# Side-chain changes in a minibinder against a PemK/MazF family toxin

The binder covers a largely hydrophobic surface of a bacterial type II toxin-antitoxin system PemK/MazF family toxin, spanning two helical segments, the adjoining strands and the C-terminal tail. The binder is a helical protein of 70 residues. All structures and binding effects described here are computed, and none has been measured.

Target sequence: MPAFRQGDVVKVPFPYTDRSTRQSRPALVVSGPDLEEIHQLLWVVMITSAENRGWPSDLAISNLPAAGLPVPSVIRVAKIATIEAADATRLGRISSALLKQVLAGDLAPNLREASKTFRS

Starting binder sequence: QKYFKIKKKKLYFVLSEMLRVFFGMDPEELKKFFKKFKKMSDEEQYETAKKMHEQFFGNNPEQFKKLFGQ

This is the structural model for those sequences.
Amino acid sequence: MPAFRQGDVVKVPFPYTDRSTRQSRPALVVSGPDLEEIHQLLWVVMITSAENRGWPSDLAISNLPAAGLPVPSVIRVAKIATIEAADATRLGRISSALLKQVLAGDLAPNLREASKTFRS
Amino acid sequence: QKYFKIKKKKLYFVLSEMLRVFFGMDPEELKKFFKKFKKMSDEEQYETAKKMHEQFFGNNPEQFKKLFGQ
């Protein structure tokens, strides 16, 4: 049984340093359960403080307690990382509505040019 | 030819998940993609996977090997 699902907010060792296990960052799980069940991997996108200068694709997290986050935070959909599922710790979840925005809107539009290559 | 070995089953699975999750491909689009993909040579399949990975994850060879390697 996979431990995580799309929409889970997790603590991961990210970004990595020489002492990567000592520095953890919140991230959003965007992979389906089969990637974890079969390969013990997750795909995550960064979550960062809303006080950082915003990117056009940032999505604000409205229910911080449900997400397990102590400060105003945004989902930054600029780069996706592959991590070991064993390195992740659950903090909470985002709303279904926000997850739908992440999956339908922000992951795909940034890659319109690449989509033409793989769809035709 | 000094690349790591990729299992075809893992390659197909991971690419299918990337196309579905990141590109929002429906089952018919996935079927059309893999009809073409399975006819490619091993080297062409490798380069396609590498290009797709770079689009979403950046140039990260260690993460590419983690995701697609054995």
């Amino acid at each position: 049984m996979p431990a995580f699902r799309q929409g889970d907010v997790v603590k991961v060792p990210f970004p990595y340093t020489d002492r990567s296990t000592r520095q953890s960052r919140p991230a959003l799980v965007v992979s389906g359960p089969d990637l974890e069940e079969i390969h013990q991997l997750l795909w995550v996108v960064m979550i960062t403080s809303a006080e950082n200068r915003g990117w056009p694709s940032d999505l604000a997290i409205s229910n911080l307690p449900a997400a397990g986050l102590p400060v105003p935070s945004v989902i930054r959909v600029a780069k996706i990382a592959t991590i070991e599922a064993a390195d992740a710790t659950r903090l909470g979840r985002i709303s279904s509505a926000l997850l739908k925005q992440v999956l339908a809107g922000d992951l795909a539009p940034n890659l319109r040019e690449a989509s033409k290559t793989f769809r035709s | 030819q000094k690349y790591f070995k990729i299992k075809k089953k893992k390659l197909y699975f991971v690419l299918s998940e990337m196309l579905r999750v990141f590109f929002g491909m429906d089952p018919e689009e996935l079927k059309k993609f893999f009809k073409k993909f399975k006819k490619m040579s091993d080297e062409e399949q490798y380069e396609t996977a590498k290009k797709m990975h770079e689009q979403f994850f950046g140039n990260n060879p260690e993460q590419f090997k983690k995701l697609f390697g054995q």

Mutations always refer to the binder. Each variant is built on and compared with the template, the best design up to that point.

## 1. V21T, M25F, F56L

V21, in the first helix, grazes target V30 and its neighbours. Loop residue M25 meets target F118 and R119, and F56, in the third helix, meets target I80 and L111, with a backbone hydrogen bond to I80.

The predicted outcome relative to the starting design is a gain, and this variant becomes the template. T21 reaches target W43, F25 keeps the methionine's partners, and L56 retains only L111. Binder F22 also picks up target V30. Closer seating of the first helix may help, but no single mutation can be credited.

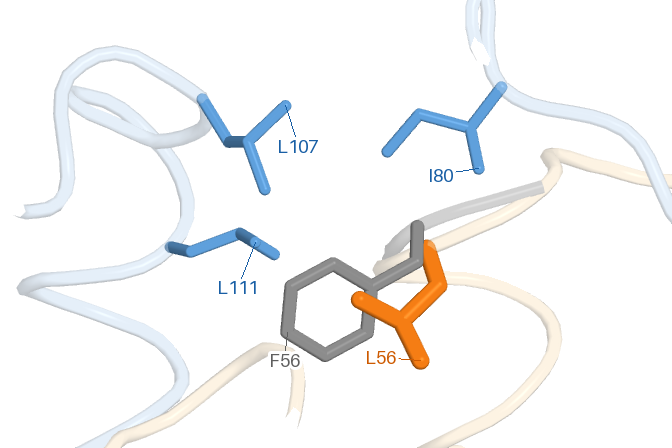
F56L beside target I80, L107 and L111, with the old side chain gray, the new one orange and target residues blue. Dashes in these pictures mark polar contacts in a single prediction; the discussion ignores those that don't recur across predictions.

## 2. F13V

F13, in the first helix, rests against target D34, L35, I38 and H39.

This mutation sharply lowers predicted affinity and is dropped. Valine reaches only I38, so it is probably too short to cover the helical patch that the aromatic ring spans.

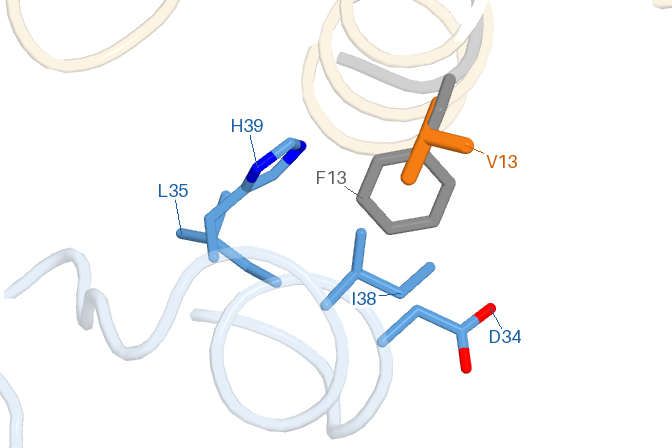
F13V with target D34, L35, I38 and H39.

## 3. L19A, F22M, F25A

L19, in the first helix, brushes target F118. F22 sits among target V30, W43, I80 and L107, while F25 covers target F118 and R119.

The trio probably leaves the binder holding the target far less tightly, and is discarded. No reliable bound arrangement emerges. Removing so much hydrophobic bulk could weaken the interface, the binder's fold or both.

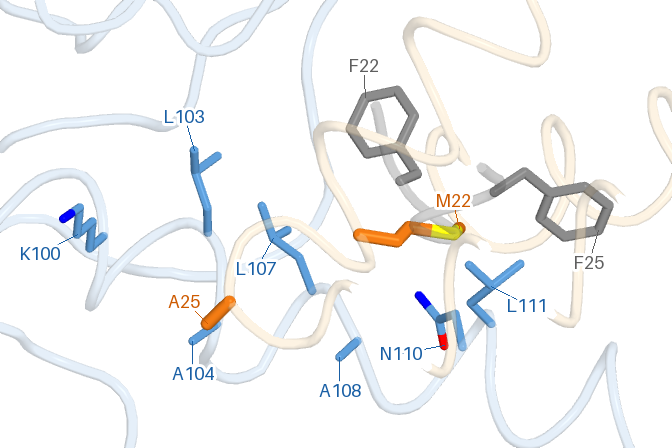
F22M and F25A with target residues including L103, L107 and L111.

## 4. Q55R

Q55, in the third helix, lies against target A114.

The computed outcome is essentially a tie, so the template stays. Arginine keeps the A114 contact and forms no salt bridge, suggesting that its charge adds little here.

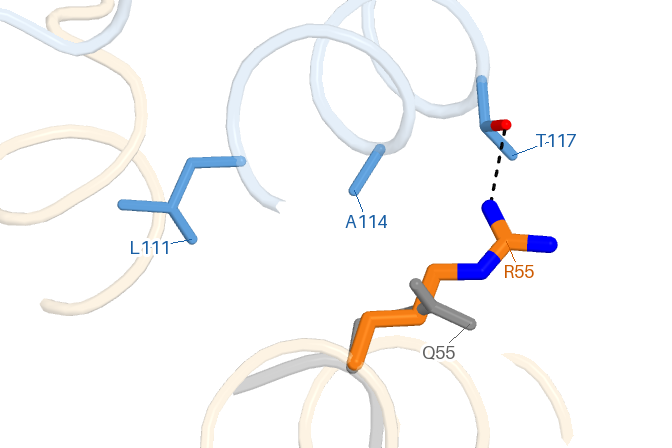
Q55R near target L111, A114 and T117.

## 5. M18F, L67F

M18, in the first helix, and L67, in the fourth, both contact target W43.

Together the mutations greatly reduce predicted affinity, and neither is kept. The complex cannot be modelled with confidence. Two rigid rings may crowd the tryptophan, although either could be responsible alone.

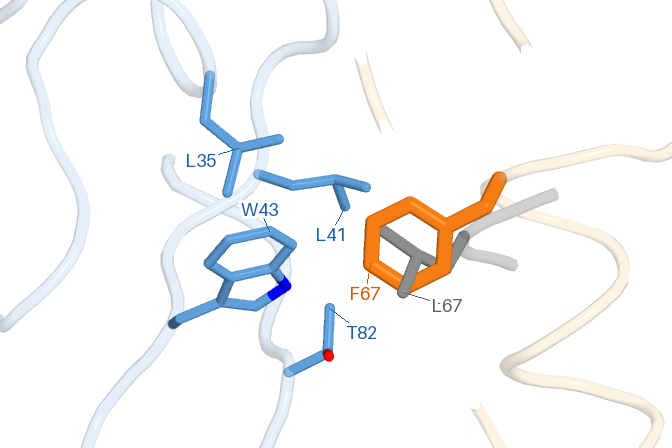
L67F with target L35, L41, W43 and T82.

## 6. L19I, G24Y, K66S

L19 skims target F118, and loop residue G24 skims target R119. K66, in the fourth helix, contacts target L41 and forms a salt bridge with target E84.

This variant is expected to bind much more weakly and is set aside. Y24 gains target A104 and G105 and a backbone hydrogen bond to R119, but S66 loses the salt bridge and I19 has no consistent partner. Replacing glycine may strain the loop, though the causes cannot be separated.

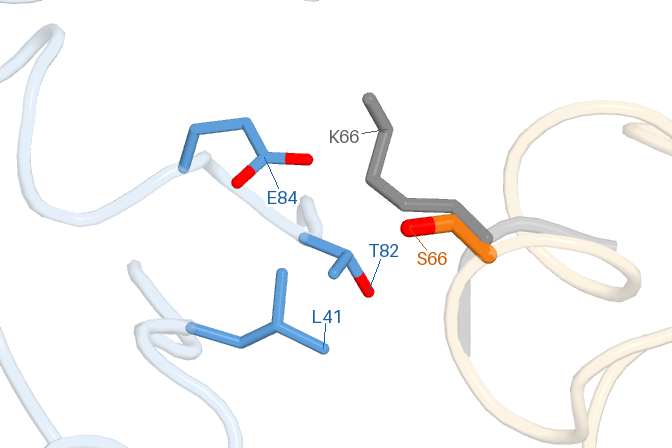
K66S with target L41, T82 and E84.

## 7. L67A

L67 leans on target W43 from the fourth helix.

The modelled result is a gain, and L67A enters the template. Alanine makes only glancing contact with target L41 and T82. Binder K66 shifts to T82, giving up L41 and the E84 salt bridge. These contacts do not explain the improvement, though they suggest that the salt bridge is dispensable.

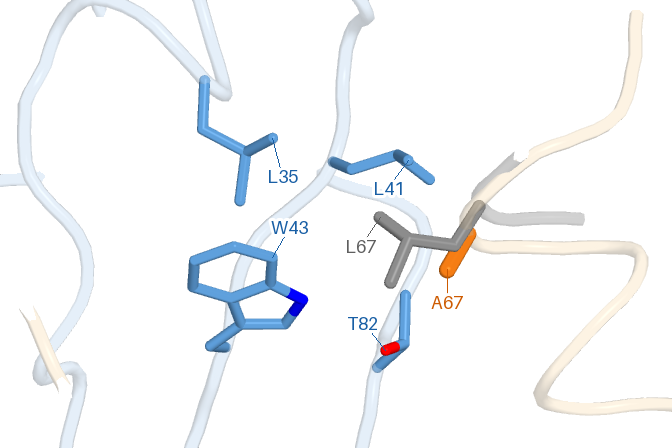
L67A with target L35, L41, W43 and T82.

## 8. F13D, T21R, Q55I

F13 covers the target patch from D34 to H39, T21 touches target W43, and Q55 touches target A114.

These changes cut predicted affinity steeply and are rejected. D13 hydrogen-bonds to H39 but abandons the rest of the patch, R21 leaves W43, and I55 meets target L111, A114 and F118. Given F13V, losing the ring is a likely contributor, and aspartate also brings negative charge toward target D34.

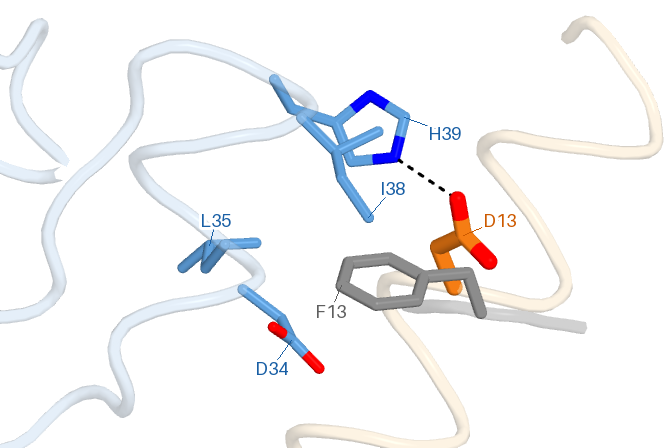
F13D with target D34, L35, I38 and H39.

## 9. K10R, K66L

K10, in the first helix, contacts target H39, and K66 contacts target T82.

The pair probably leaves binding about as tight as before, and the template is unchanged. R10 adds a hydrogen bond to H39, while L66 spreads over target L41, T82, I83 and E84. Contacts at these peripheral sites may be worth little because they compete with water.

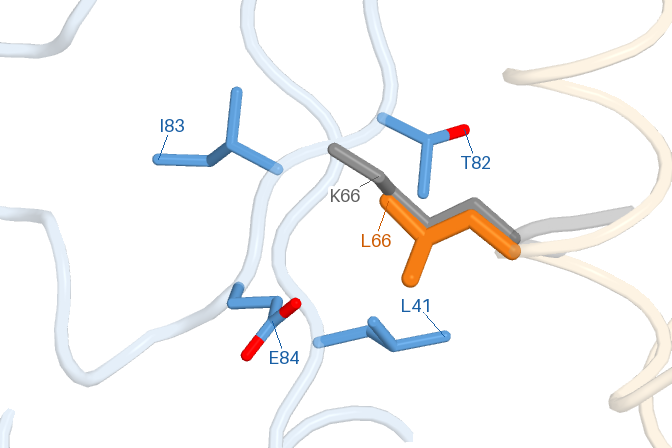
K66L with target L41, T82, I83 and E84.

## 10. Q55I

The template's Q55 still touches target A114.

The predicted outcome is a wash, and the mutation is not adopted here. Isoleucine adds target F118, as does binder L19. However, binder L56 loses target L111, and binder E17 approaches the like-charged target D34. These changes may cancel.

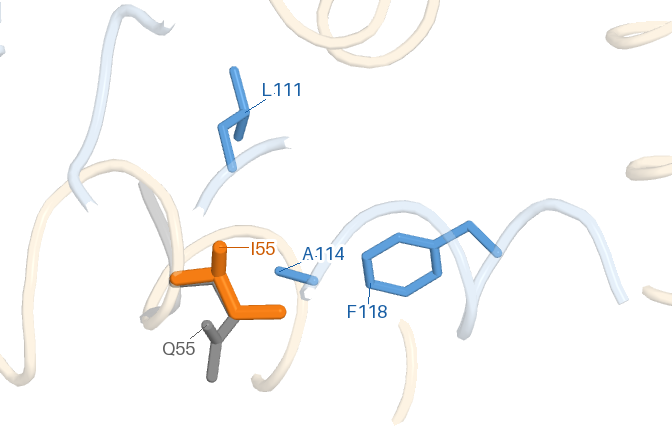
Q55I near target L111, A114 and F118.

## 11. F22Y, F25W, A67P

F22 occupies the hollow lined by target V30, W43, I80 and L107. F25 lies on target F118 and R119, and A67 is at the fringe of target L41 and T82.

The combination lowers computed affinity drastically and is abandoned. No dependable placement of the binder results. A buried hydroxyl, an oversized indole or a proline within a helix could each be the cause.

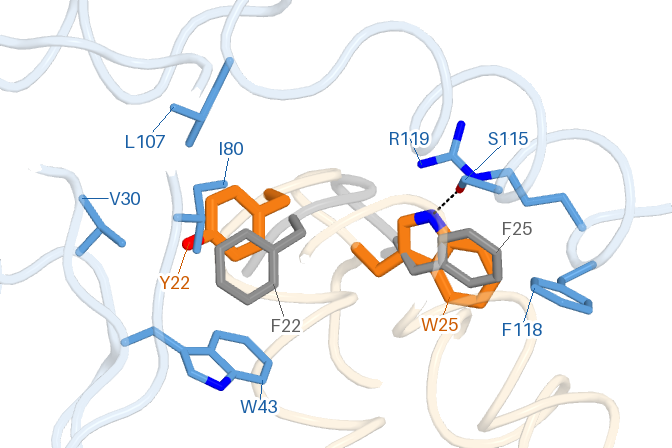
F22Y and F25W with target residues including W43, I80, F118 and R119.

## 12. F23L, Q55I

F23, in the first helix, meets target L111, S115 and F118, and its backbone hydrogen-bonds to target R119. Q55 meets target A114.

This variant is expected to bind more tightly and becomes the template. L23 keeps the hydrogen bond and settles against A114 and S115, while I55 spans target E113, A114, T117 and F118. Binder F22 gains L111, and F118 trades binder F25 for binder K51. Since Q55I alone is neutral, the smaller residue at 23 probably permits a better fit, perhaps in cooperation with isoleucine.

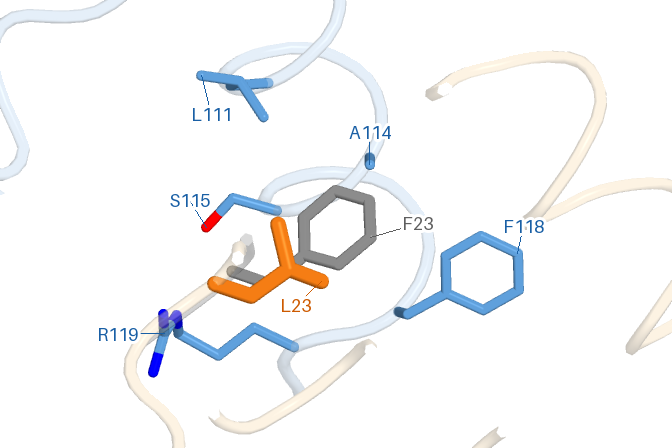
F23L with target L111, A114, S115, F118 and R119.

## 13. K10R, A67L

K10 touches target H39, and A67 lightly brushes target L41 and T82.

Against the template, the prediction is a draw, so neither mutation is retained. R10 again hydrogen-bonds to H39. L67 regains target W43 and binder K66 recovers its salt bridge to target E84, but binder V14 loses W43. Alanine's earlier advantage may therefore depend on context, or be offset here by R10.

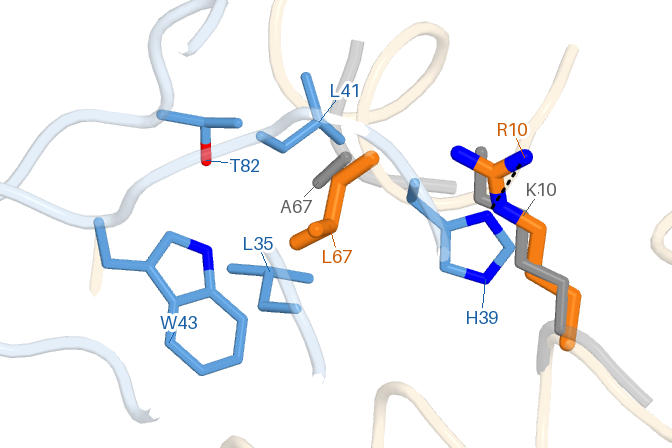
A67L and K10R with target residues including H39, W43 and T82.

## 14. K10T, E29Q, K66H

K10 contacts target H39, and K66 contacts target T82. E29, in the second helix, forms a salt bridge with target R119.

This set lowers predicted affinity and is not kept. T10 holds H39 and H66 hydrogen-bonds to target E84, but Q29 hardly reaches R119. Binder F33 and L56 lose target F118 and L111, respectively. The broken charge pair is a plausible cause, though it is not tested alone.

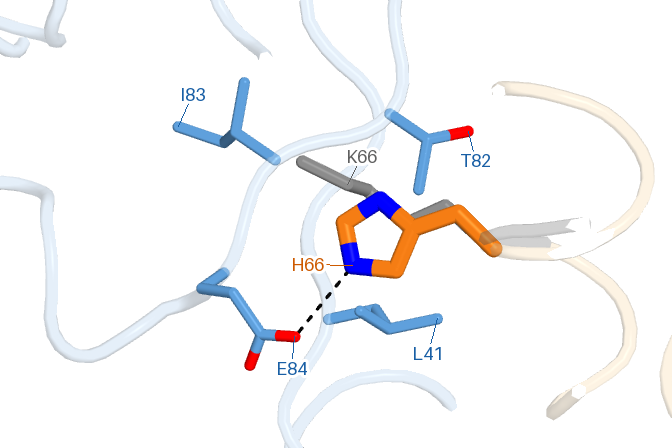
K66H with target L41, T82, I83 and E84.

## 15. L19W, F33V, I55L

L19 grazes target F118, F33 presses on it from the second helix, and I55 spans target E113, A114, T117 and F118.

Binding is probably far weaker, and the template stands. W19 finds no stable partner, V33 keeps F118, and L55 moves to target N110 and L111. Binder L23 also slips off target A114 and S115. Resizing residues 19 and 33 may disturb the binder's core and shift its helices.

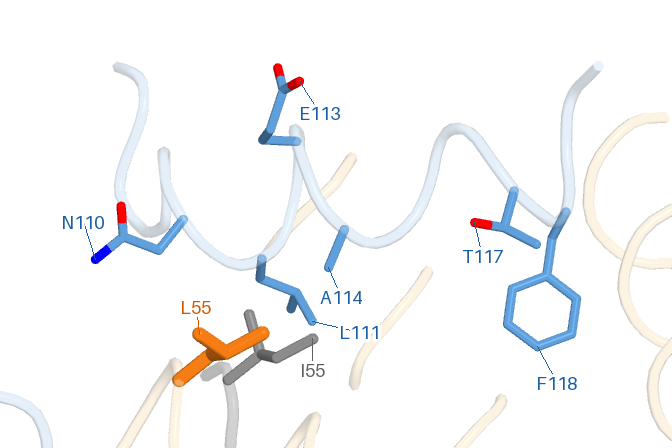
I55L with target residues including N110, L111, A114 and F118.

## 16. T21R, N60D, A67L

T21 contacts target V30 and W43. Loop residue N60 is at the margin of target Y16, and A67 at the margin of target L41 and T82.

The computed outcome is a large loss, and the variant is dropped. R21 turns to target G32, D60 skims target T17, and L67 reaches W43. As in variant 8, arginine forfeits W43, suggesting that a long, charged side chain suits this site poorly, although other mutations accompany it both times.

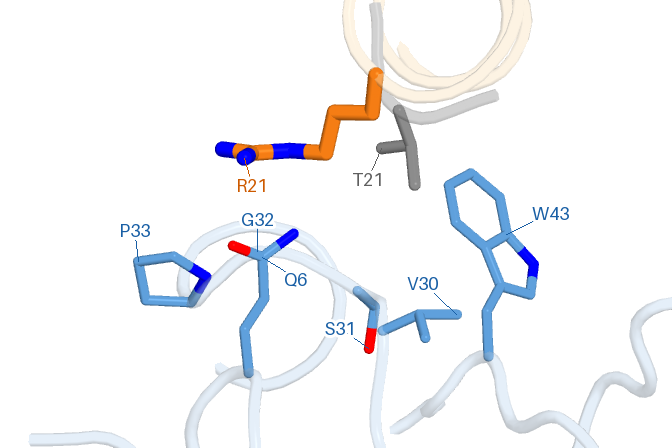
T21R with target residues including V30, G32 and W43.

## 17. L19Q, K66F

L19 has only slight contact with target F118, and K66 lies against target T82.

The two mutations strongly reduce predicted affinity and are not carried forward. Q19 has no lasting target contact, while F66 touches T82 and E84. Contacts gained elsewhere, including binder F25 with F118, do not explain the loss. Every variant replacing L19 fares much worse, hinting that it supports the fold, though it is never changed alone.

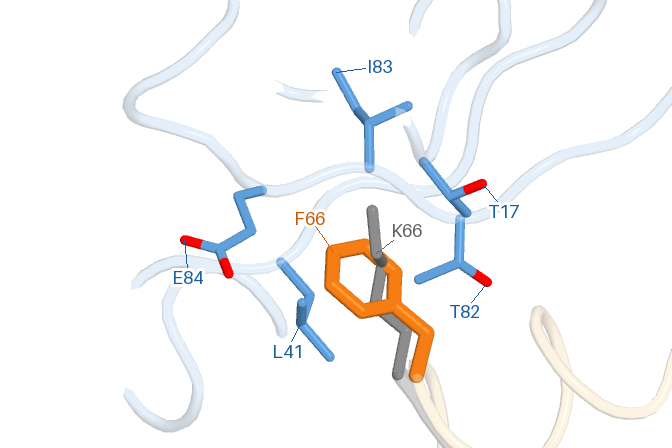
K66F with target residues including L41, T82 and E84.

## Final design and target preferences

The best design is variant 12, which carries V21T, F23L, M25F, Q55I, F56L and L67A. It is predicted to bind far better than the starting design, with a confidently modelled interface.

Final binder sequence: QKYFKIKKKKLYFVLSEMLRTFLGFDPEELKKFFKKFKKMSDEEQYETAKKMHEILFGNNPEQFKKAFGQ

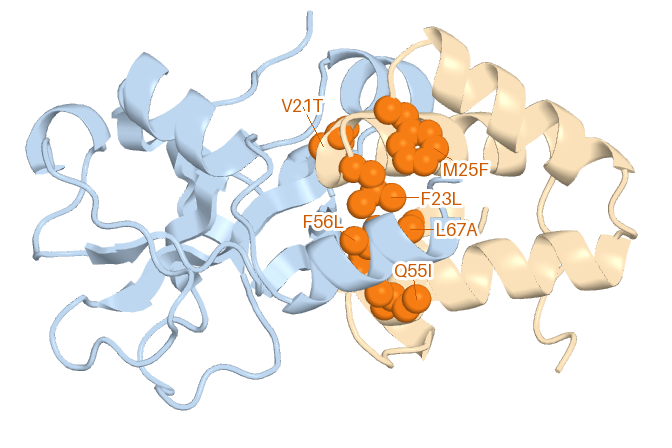
The final complex, with the target pale blue, the binder pale orange and side chains that differ from the start as orange spheres.

The predictions favor a large aromatic residue at binder position 13, covering target L35, I38 and H39. Around target W43 and I80, they favor retaining the binder's hydrophobic M18, F22 and F57, with compact threonine at 21. Along the target's C-terminal helix, they favor leucine at binder position 23 paired with isoleucine at 55, supported by L56 and by F33 and M52 against target F118. Binder E29 appears worth keeping opposite target R119, as does L19 despite its slight contact.

Binder positions 10, 66 and 67 tolerate some substitutions, but extra contacts there bring no predicted gain, and alanine suffices at 67. The predictions argue most directly against shrinking F13. With less certainty, because the changes come in groups, they also disfavor arginine at 21, replacement of L19 or F22, added rings around target W43, and proline in the fourth helix.